The target is an Hpt domain-containing protein from Eubacteriales, possibly just one domain of it.

Target sequence: MTLQECYEKLGGDYGAVSSRLPSEKFIQKYVLKFAEDKTMELLESSFEGGNFDEAFRAAHTIKGMCQNLSFARLEKSSSALTEALRGGRSPEAPELLQRVREDYELTADTIKEYKSGL

Starting nanobody, numbered sequentially along the chain: QVQLQESGGGSVQAGGSLKLSCAASGRISDADAMGWFRQAPGQDREFVATIFDDDDTDYADSVKGRFTISRDNAKNTGYLQMNSLKPEDTAVYYCAAFYLFGLPGSGNLFYWGQGTQVTVSS

Here is the predicted structure of the unmutated complex.
Amino acid sequence: MTLQECYEKLGGDYGAVSSRLPSEKFIQKYVLKFAEDKTMELLESSFEGGNFDEAFRAAHTIKGMCQNLSFARLEKSSSALTEALRGGRSPEAPELLQRVREDYELTADTIKEYKSGL
Amino acid sequence: QVQLQESGGGSVQAGGSLKLSCAASGRISDADAMGWFRQAPGQDREFVATIFDDDDTDYADSVKGRFTISRDNAKNTGYLQMNSLKPEDTAVYYCAAFYLFGLPGSGNLFYWGQGTQVTVSS
Repeated sequence: MTLQECYEKLGGDYGAVSSRLPSEKFIQKYVLKFAEDKTMELLESSFEGGNFDEAFRAAHTIKGMCQNLSFARLEKSSSALTEALRGGRSPEAPELLQRVREDYELTADTIKEYKSGL
Repeated sequence: QVQLQESGGGSVQAGGSLKLSCAASGRISDADAMGWFRQAPGQDREFVATIFDDDDTDYADSVKGRFTISRDNAKNTGYLQMNSLKPEDTAVYYCAAFYLFGLPGSGNLFYWGQGTQVTVSS
């Protein structure tokens, strides 16, 4: 699959990232680095352990990476969770975490499929 | 914060060579990539070259084979060797540092230098 097809499948905006980053190789390098990042594991463990300050920071970090890479689908769900964790755990946070988990899995699995065809 | 200062620009005849330097302060050794961009009058800023943190490189097609990007982490300095210069290479050249996750307290992906003028006469 191509990098553009990877973006389409994960619900990203290839046009936006192409206008922001200087080349396809540049985008590829950081798309692949995203799949190796451990922030989602931190988000999961801190939320389950009740450390909602750390969970907030992890969600905010995922949102920022998605903004930088134009992963629009995961950005939207991670942004919602970030707001639900700001200043403490809101009642909707568990449901929003499940949304982030689903979008993250789609994103990471799509990147792994992309990587396997390189 | 990261501060970048370019040097080595100037005027040269077509076919000549120049070597640009980009001295950095702060945390440039943590940069995910360093790059060079250029802007001619009345045009958008154009990608020239990138060196990544694993020392892999990328070049615009217009400069491949003529320009070489490198860096010296011990000196906290990036370089652009420009050979076989053409009048079309005339521009202000900007050094940039890229941080995928940003520096703490900042959302900026790129930090830019002030620019150095390169003029190539026919």

All structures and binding effects here, however plausible, come from computation and have not been measured.

The first mutant is L100V in the binder's CDR3, where leucine rests against target Y30 and L69 and makes a backbone hydrogen bond to N68. The substitution is predicted to be harmless. Valine keeps those contacts and adds target F26, while the salt bridge from binder D32 to target K33 disappears. A smaller hydrophobic side chain seems to serve equally well, and the starting design remains the baseline.

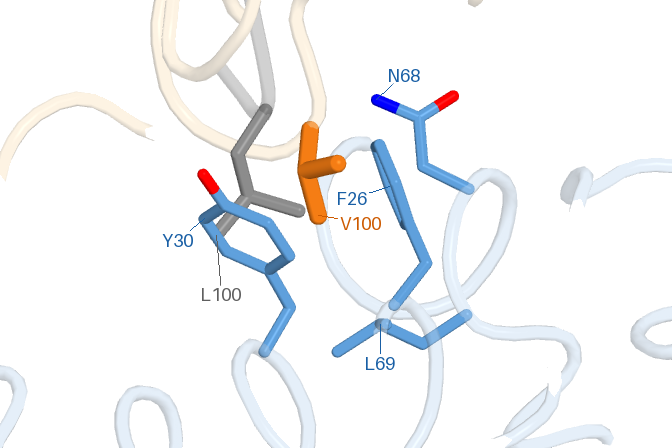
L100V beside target F26, Y30, N68 and L69, with the old side chain gray, the new one orange and target residues blue. Throughout, dashed lines are the polar contacts of just the one model drawn; the discussion ignores those that don't recur across predictions.

The next mutant combines F52S, F98I and L100V. Binder F52, in CDR2, lies against target K25, F26, K29 and Y30, while F98, in CDR3, touches target L21, F26 and Y30, and L100 sits as before. This is expected to be a much stronger binder and becomes the baseline.

S52 touches target K29 and hydrogen-bonds to Y30, I98 keeps only F26, and binder Y99 gains a backbone hydrogen bond to target N68. Two bulky rings may have crowded the target's own aromatics, with smaller residues letting the loops settle. Since L100V did little alone, the gain probably involves the other substitutions, though their shares are unknown.

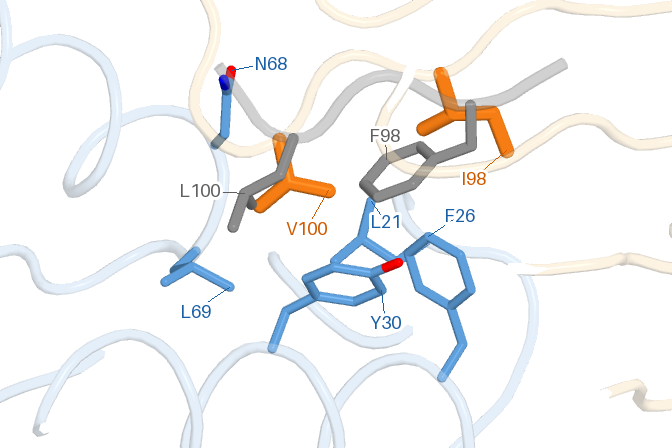
L100V and F98I with target L21, F26, Y30, N68 and L69.

D56N, D58E and L109N come together. In CDR2, D56 forms salt bridges with target K25 and K29, and D58 hydrogen-bonds to target S23 and touches K25. In CDR3, L109 contacts target R20, L21 and N68. The set is predicted to impair binding severely and is dropped. N56 only grazes K29, E58 preserves the old contacts, and N109 hydrogen-bonds to R20 but loses N68. Binder S52 also lets go of the target. Removing a charge beside the lysines is a plausible cause, though it is not isolated.

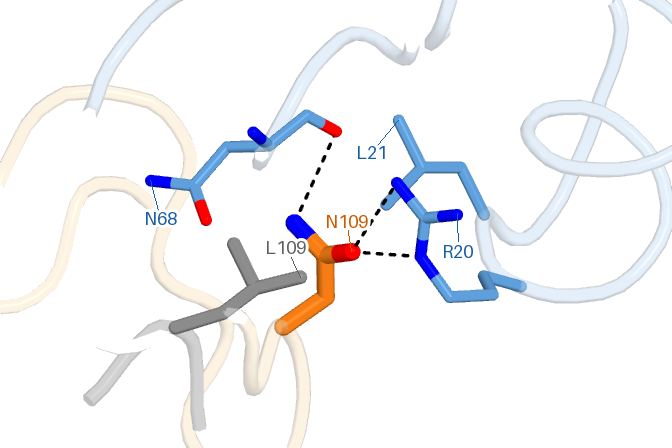
L109N with target R20, L21 and N68.

Y99L, L103N and L109M all fall in CDR3. Y99 has its backbone bond to target N68, L103 has no consistent contact, and L109 lies along target R20, L21 and N68. The mutant ranks worse, so the baseline stands. M109 keeps leucine's partners and N103 stays unengaged, but L99 loses the bond to N68, and binder S52 loses its bond to target Y30. A small loop shift could explain both.

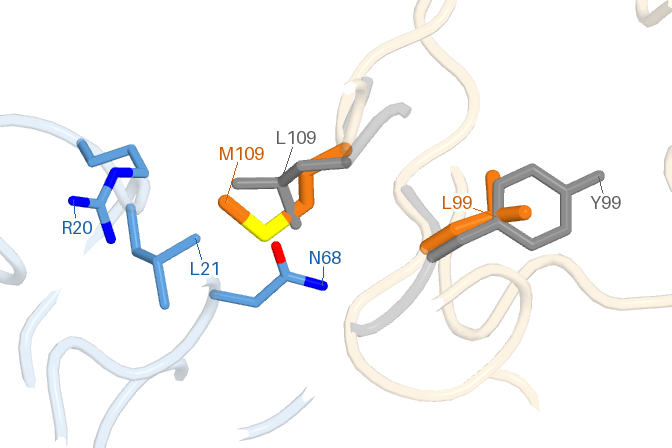
L109M and Y99L near target R20, L21 and N68.

Next are D56Y, V100Q and P104T, replacing the aspartate paired with target K25 and K29, the valine against target F26, Y30 and L69, and a CDR3 proline touching target T61. They are predicted to be very damaging and are discarded. No reliable binding pose emerges, so new contacts cannot be read. Lost charge pairing, a polar group in a hydrophobic site and a looser loop could each contribute.

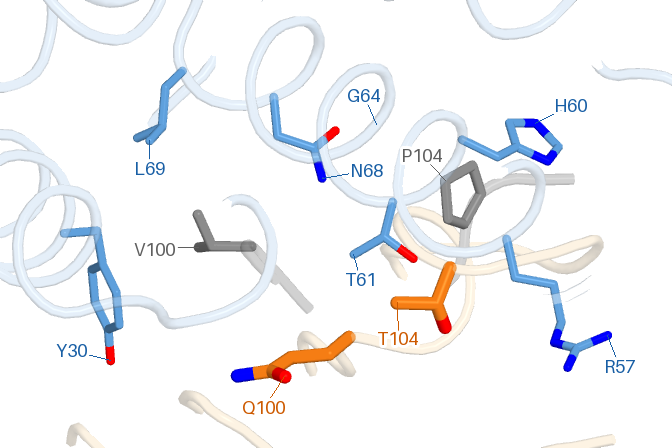
V100Q and P104T overlaid on the baseline pose, with target Y30, R57, H60, T61, G64, N68 and L69.

S52T, T57D and I98V alter the serine that meets target K29 and Y30, a CDR2 threonine whose backbone bonds to target K25, and the isoleucine on target F26. The result is expected to be a far weaker binder and is not kept. T52 still touches K29 but lacks the bond to Y30, while D57 and V98 retain their predecessors' contacts. Threonine's extra methyl may misplace the hydroxyl, but the contacts change too little to explain so large a drop.

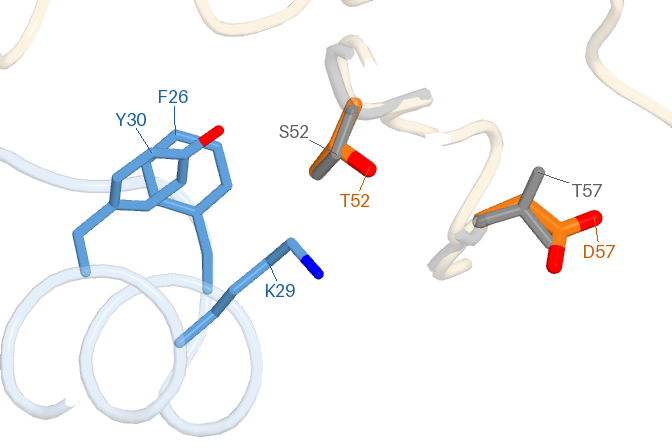
S52T and T57D with target F26, K29 and Y30.

F101L, L103V and F110Y return to CDR3. F101 sits against target Y30, K33, F34 and M65, L103 has no regular partner, and F110 just brushes target R20. The combination is predicted to improve binding and becomes the baseline. L101 covers the same patch, V103 lightly touches target T61 and N68, and Y110 hydrogen-bonds to the backbone of R20. That bond is an appealing explanation, since tyrosine adds a hydroxyl while keeping the ring, but the other substitutions may share the credit.

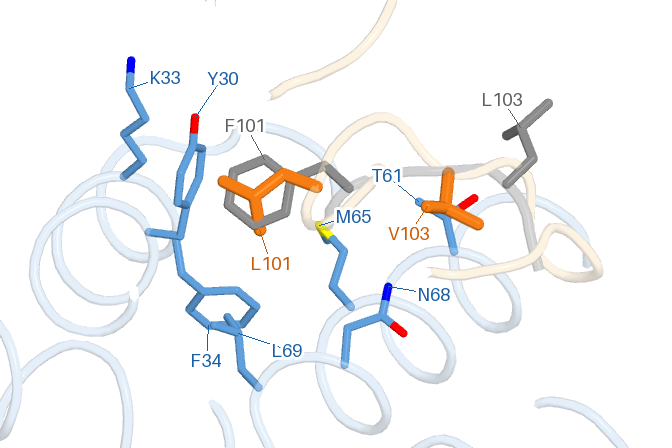
F101L and L103V with target Y30, K33, F34, T61, M65, N68 and L69.

V103P replaces the valine that skims target T61 and N68. It is predicted to be tolerated, without a gain, so valine stays. Proline makes no lasting contact, suggesting that those light touches are worth little.

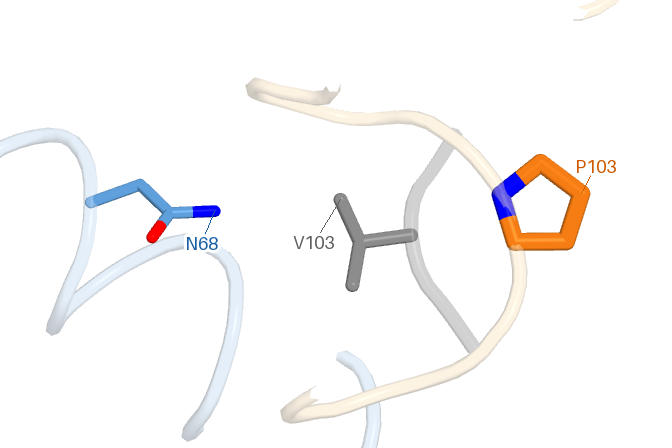
V103P near target N68.

V100T, L101H and Y110L change the valine on target F26, Y30 and L69, the leucine on target Y30, K33, F34 and M65, and the tyrosine bonded to target R20. This mutant ranks far worse and is set aside. Its placement on the target is uncertain. Making neighboring hydrophobic residues more polar while removing the tyrosine hydroxyl probably costs too much together.

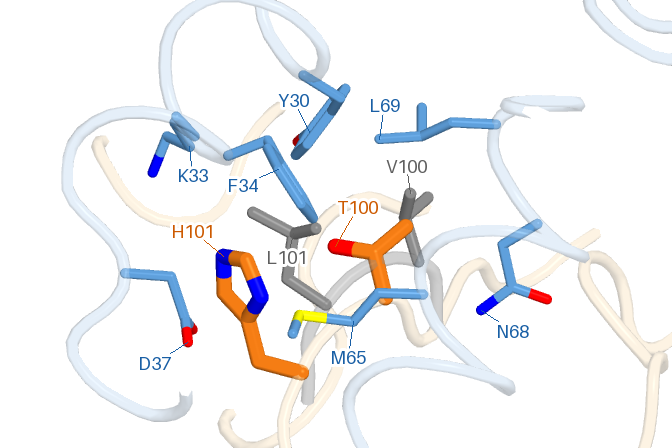
V100T and L101H with target Y30, K33, F34, D37, M65, N68 and L69.

S106G removes a CDR3 side chain at a position that only grazes target H60. Predicted binding is essentially unchanged, and the baseline keeps serine. Glycine grazes H60 too, so the hydroxyl appears dispensable.

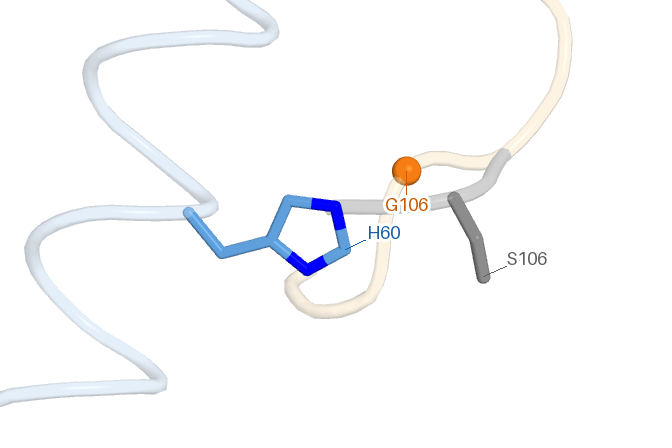
S106G beside target H60.

Y99N changes the residue whose backbone hydrogen-bonds to target N68. It is predicted to be harmless but is not adopted. Asparagine preserves the bond, which suggests that main-chain position matters more here than the aromatic ring.

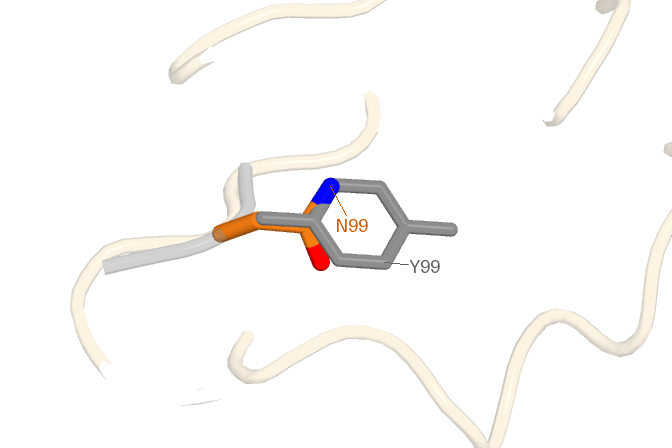
Y99N, with no target residue close enough to draw.

G102R puts a long, charged side chain at a CDR3 position with no steady target contact. The substitution is predicted to be helpful and joins the baseline. Arginine finds no consistent partner either, but neighboring V103 now rests against target G64 and M65. The benefit is probably indirect: replacing a flexible glycine may favor a loop shape that brings V103 onto the helix.

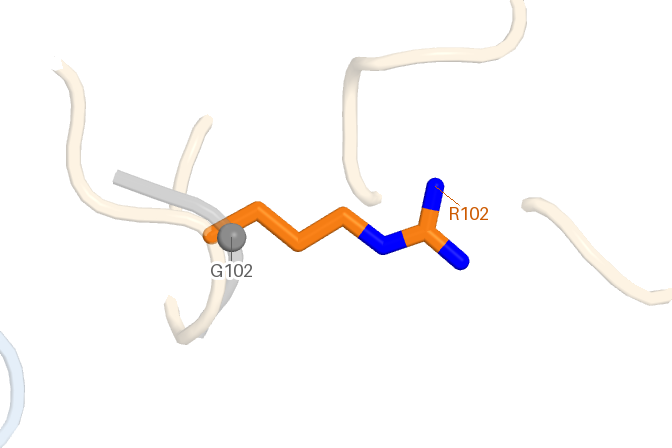
G102R, with no target residue within drawing range.

G107Q replaces another CDR3 glycine, this one faintly touching target N68. It ranks about level with the baseline and is not carried forward. Glutamine makes no persistent contact, so the position seems to have room for a side chain without rewarding this one.

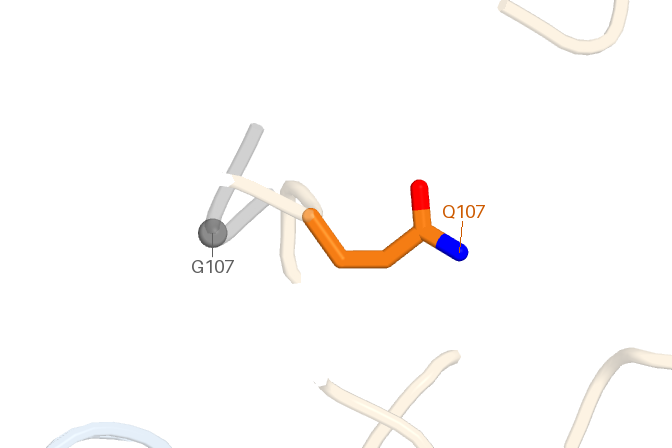
G107Q, with no target residue near enough to show.

D54N, I98L and L109Y follow. D54, in CDR2, forms a salt bridge with target K29, I98 rests on target F26, and L109 contacts target R20, L21 and N68. The mutant is predicted to be very harmful and is dropped. N54 disengages, L98 adds target P22, and Y109 retains only R20. The S52 bond to target Y30 and the D56 bridge to target K25 also go, although binder D53 gains contacts with target K29 and K33. Lost charge and altered packing may together shift CDR2.

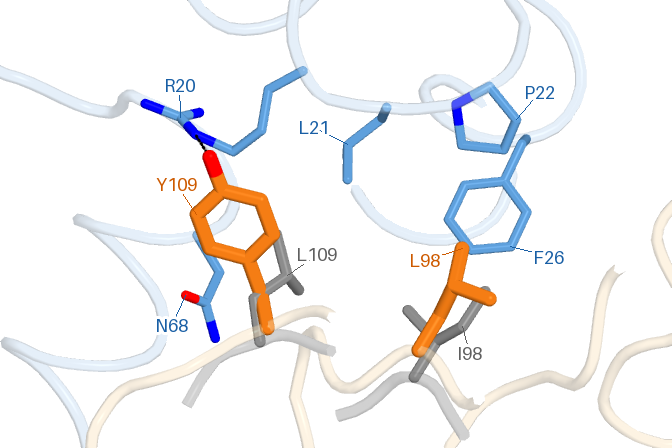
L109Y and I98L with target R20, L21, P22, F26 and N68.

I98D, V103I and G107N act on the isoleucine against target F26, the valine against target G64 and M65, and the glycine near target N68. A much weaker binder is expected, and the baseline holds. The model cannot settle on a trustworthy pose. Burying aspartate's charge against a phenylalanine is the likeliest problem, though it is not tested alone.

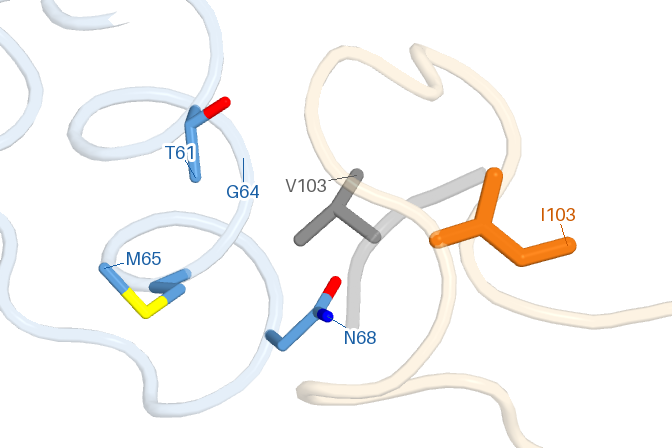
V103I with target T61, G64, M65 and N68.

D32L is in CDR1, where the aspartate lies against target Y30 and bonds to it through the backbone. It is predicted to impair binding and is not kept. Leucine loses its hold on Y30, as does the hydroxyl of binder S52, and V103 slips off target M65. Binder D53 gains a salt bridge with target K33, apparently without making up the loss.

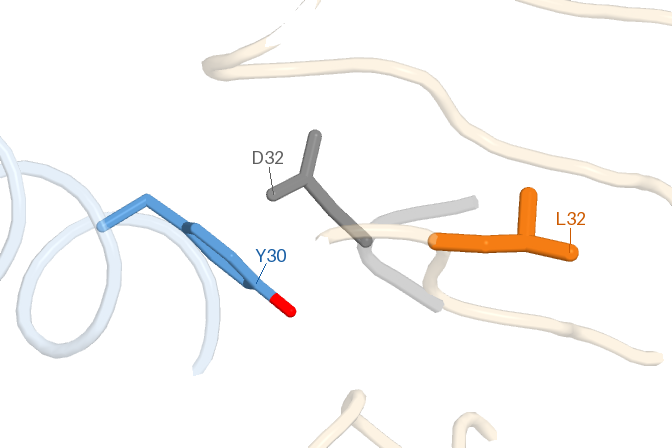
D32L beside target Y30.

V100T, L101I and Y110S revisit the hydrophobic pair around target Y30 and the tyrosine bonded to target R20. Together they are predicted to be highly damaging and are discarded. T100 keeps valine's contacts, but I101 loses Y30 and S110 hardly reaches R20. Binder D56 and T57 also lose their bonds to target K25. Serine is probably too short to replace tyrosine, and isoleucine's branching may fit less well than leucine's.

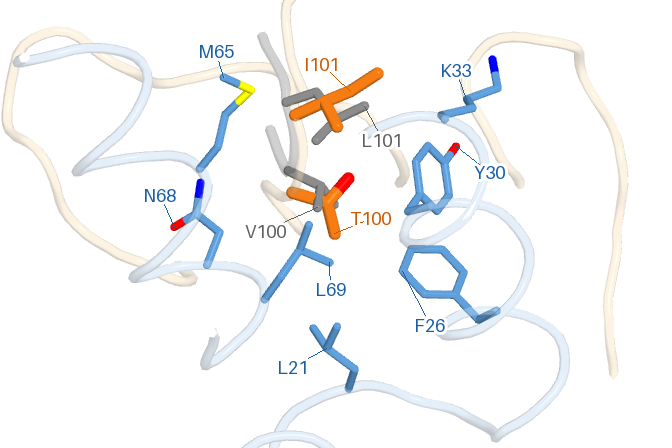
V100T and L101I with target L21, F26, Y30, K33, M65, N68 and L69.

D32W, D54W and I98V replace the aspartates that meet target Y30 and K29 and trim the side chain on target F26. The mutant ranks much worse and is left behind. W32 scarcely touches Y30, W54 spreads over target K29, Y30 and K33, and V98 stays on F26. Binder S52 loses its contacts and D56 its bridge to target K25. The large rings seem to gain surface at the expense of polar pairing.

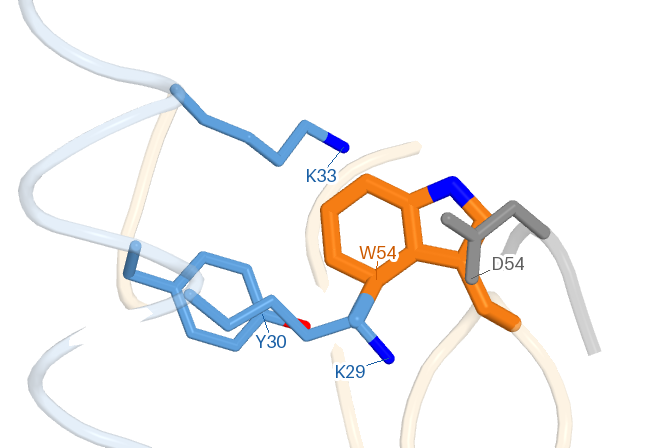
D54W with target K29, Y30 and K33.

D32I again replaces the CDR1 aspartate that touches and bonds to target Y30. It is expected to be a weaker binder, so aspartate stays. Isoleucine keeps both interactions, and binder D53 and D54 gain salt bridges with target K33. Yet, as with leucine, the S52 bond to Y30 and the V103 contact with target M65 vanish. Aspartate may help position the neighboring loops in a way that neither hydrophobic residue does.

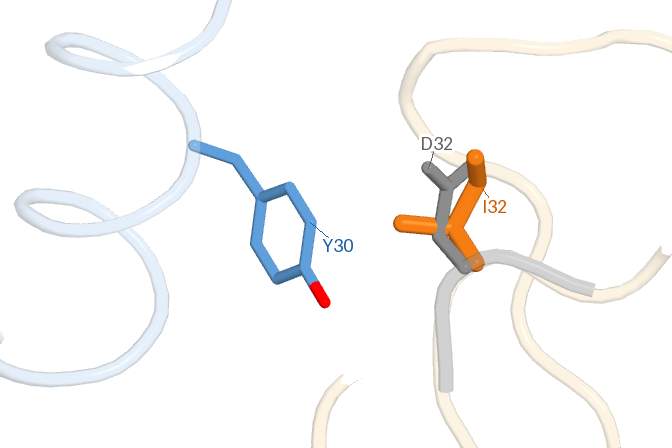
D32I beside target Y30.

The best design overall is the baseline established by G102R. It carries F52S, F98I, L100V, F101L, G102R, L103V and F110Y, has a confidently modelled interface, and is expected to be a far stronger binder than the starting nanobody.

Final sequence: QVQLQESGGGSVQAGGSLKLSCAASGRISDADAMGWFRQAPGQDREFVATISDDDDTDYADSVKGRFTISRDNAKNTGYLQMNSLKPEDTAVYYCAAIYVLRVPGSGNLYYWGQGTQVTVSS

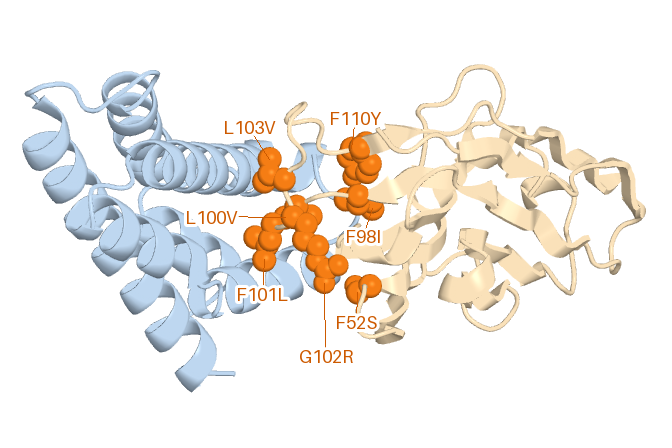
The final complex, with the target pale blue, the binder pale orange and the side chains that differ from the start as orange spheres.

Against this target, the predictions favor medium-sized aliphatic side chains on the helical patch formed by target F26, Y30, F34, M65 and L69, supplied here by binder I98, V100 and L101. Binder V103 extends the contact to target G64 and M65, apparently helped by R102. Toward target R20, the preferred pair is L109 for packing and Y110 for a hydrogen bond to the target backbone.

Around the target's K25 and K29, the predictions favor acidic CDR2 residues, particularly D54 and D56, with D32 and a small S52 beside target Y30. Every mutant that loses the S52 hydrogen bond ranks worse, although it may partly be a marker of good loop placement. Backbone bonds from binder 99 and 100 to target N68, and from 57 to target K25, also look worth preserving, while positions 106 and 107 seem forgiving.

The predictions disfavor hydrophobic residues at binder position 32. On the less certain evidence of combined substitutions, they also argue against polar or charged groups at 98, 100 and 101, removing the charges at 54 and 56, and shortening Y110.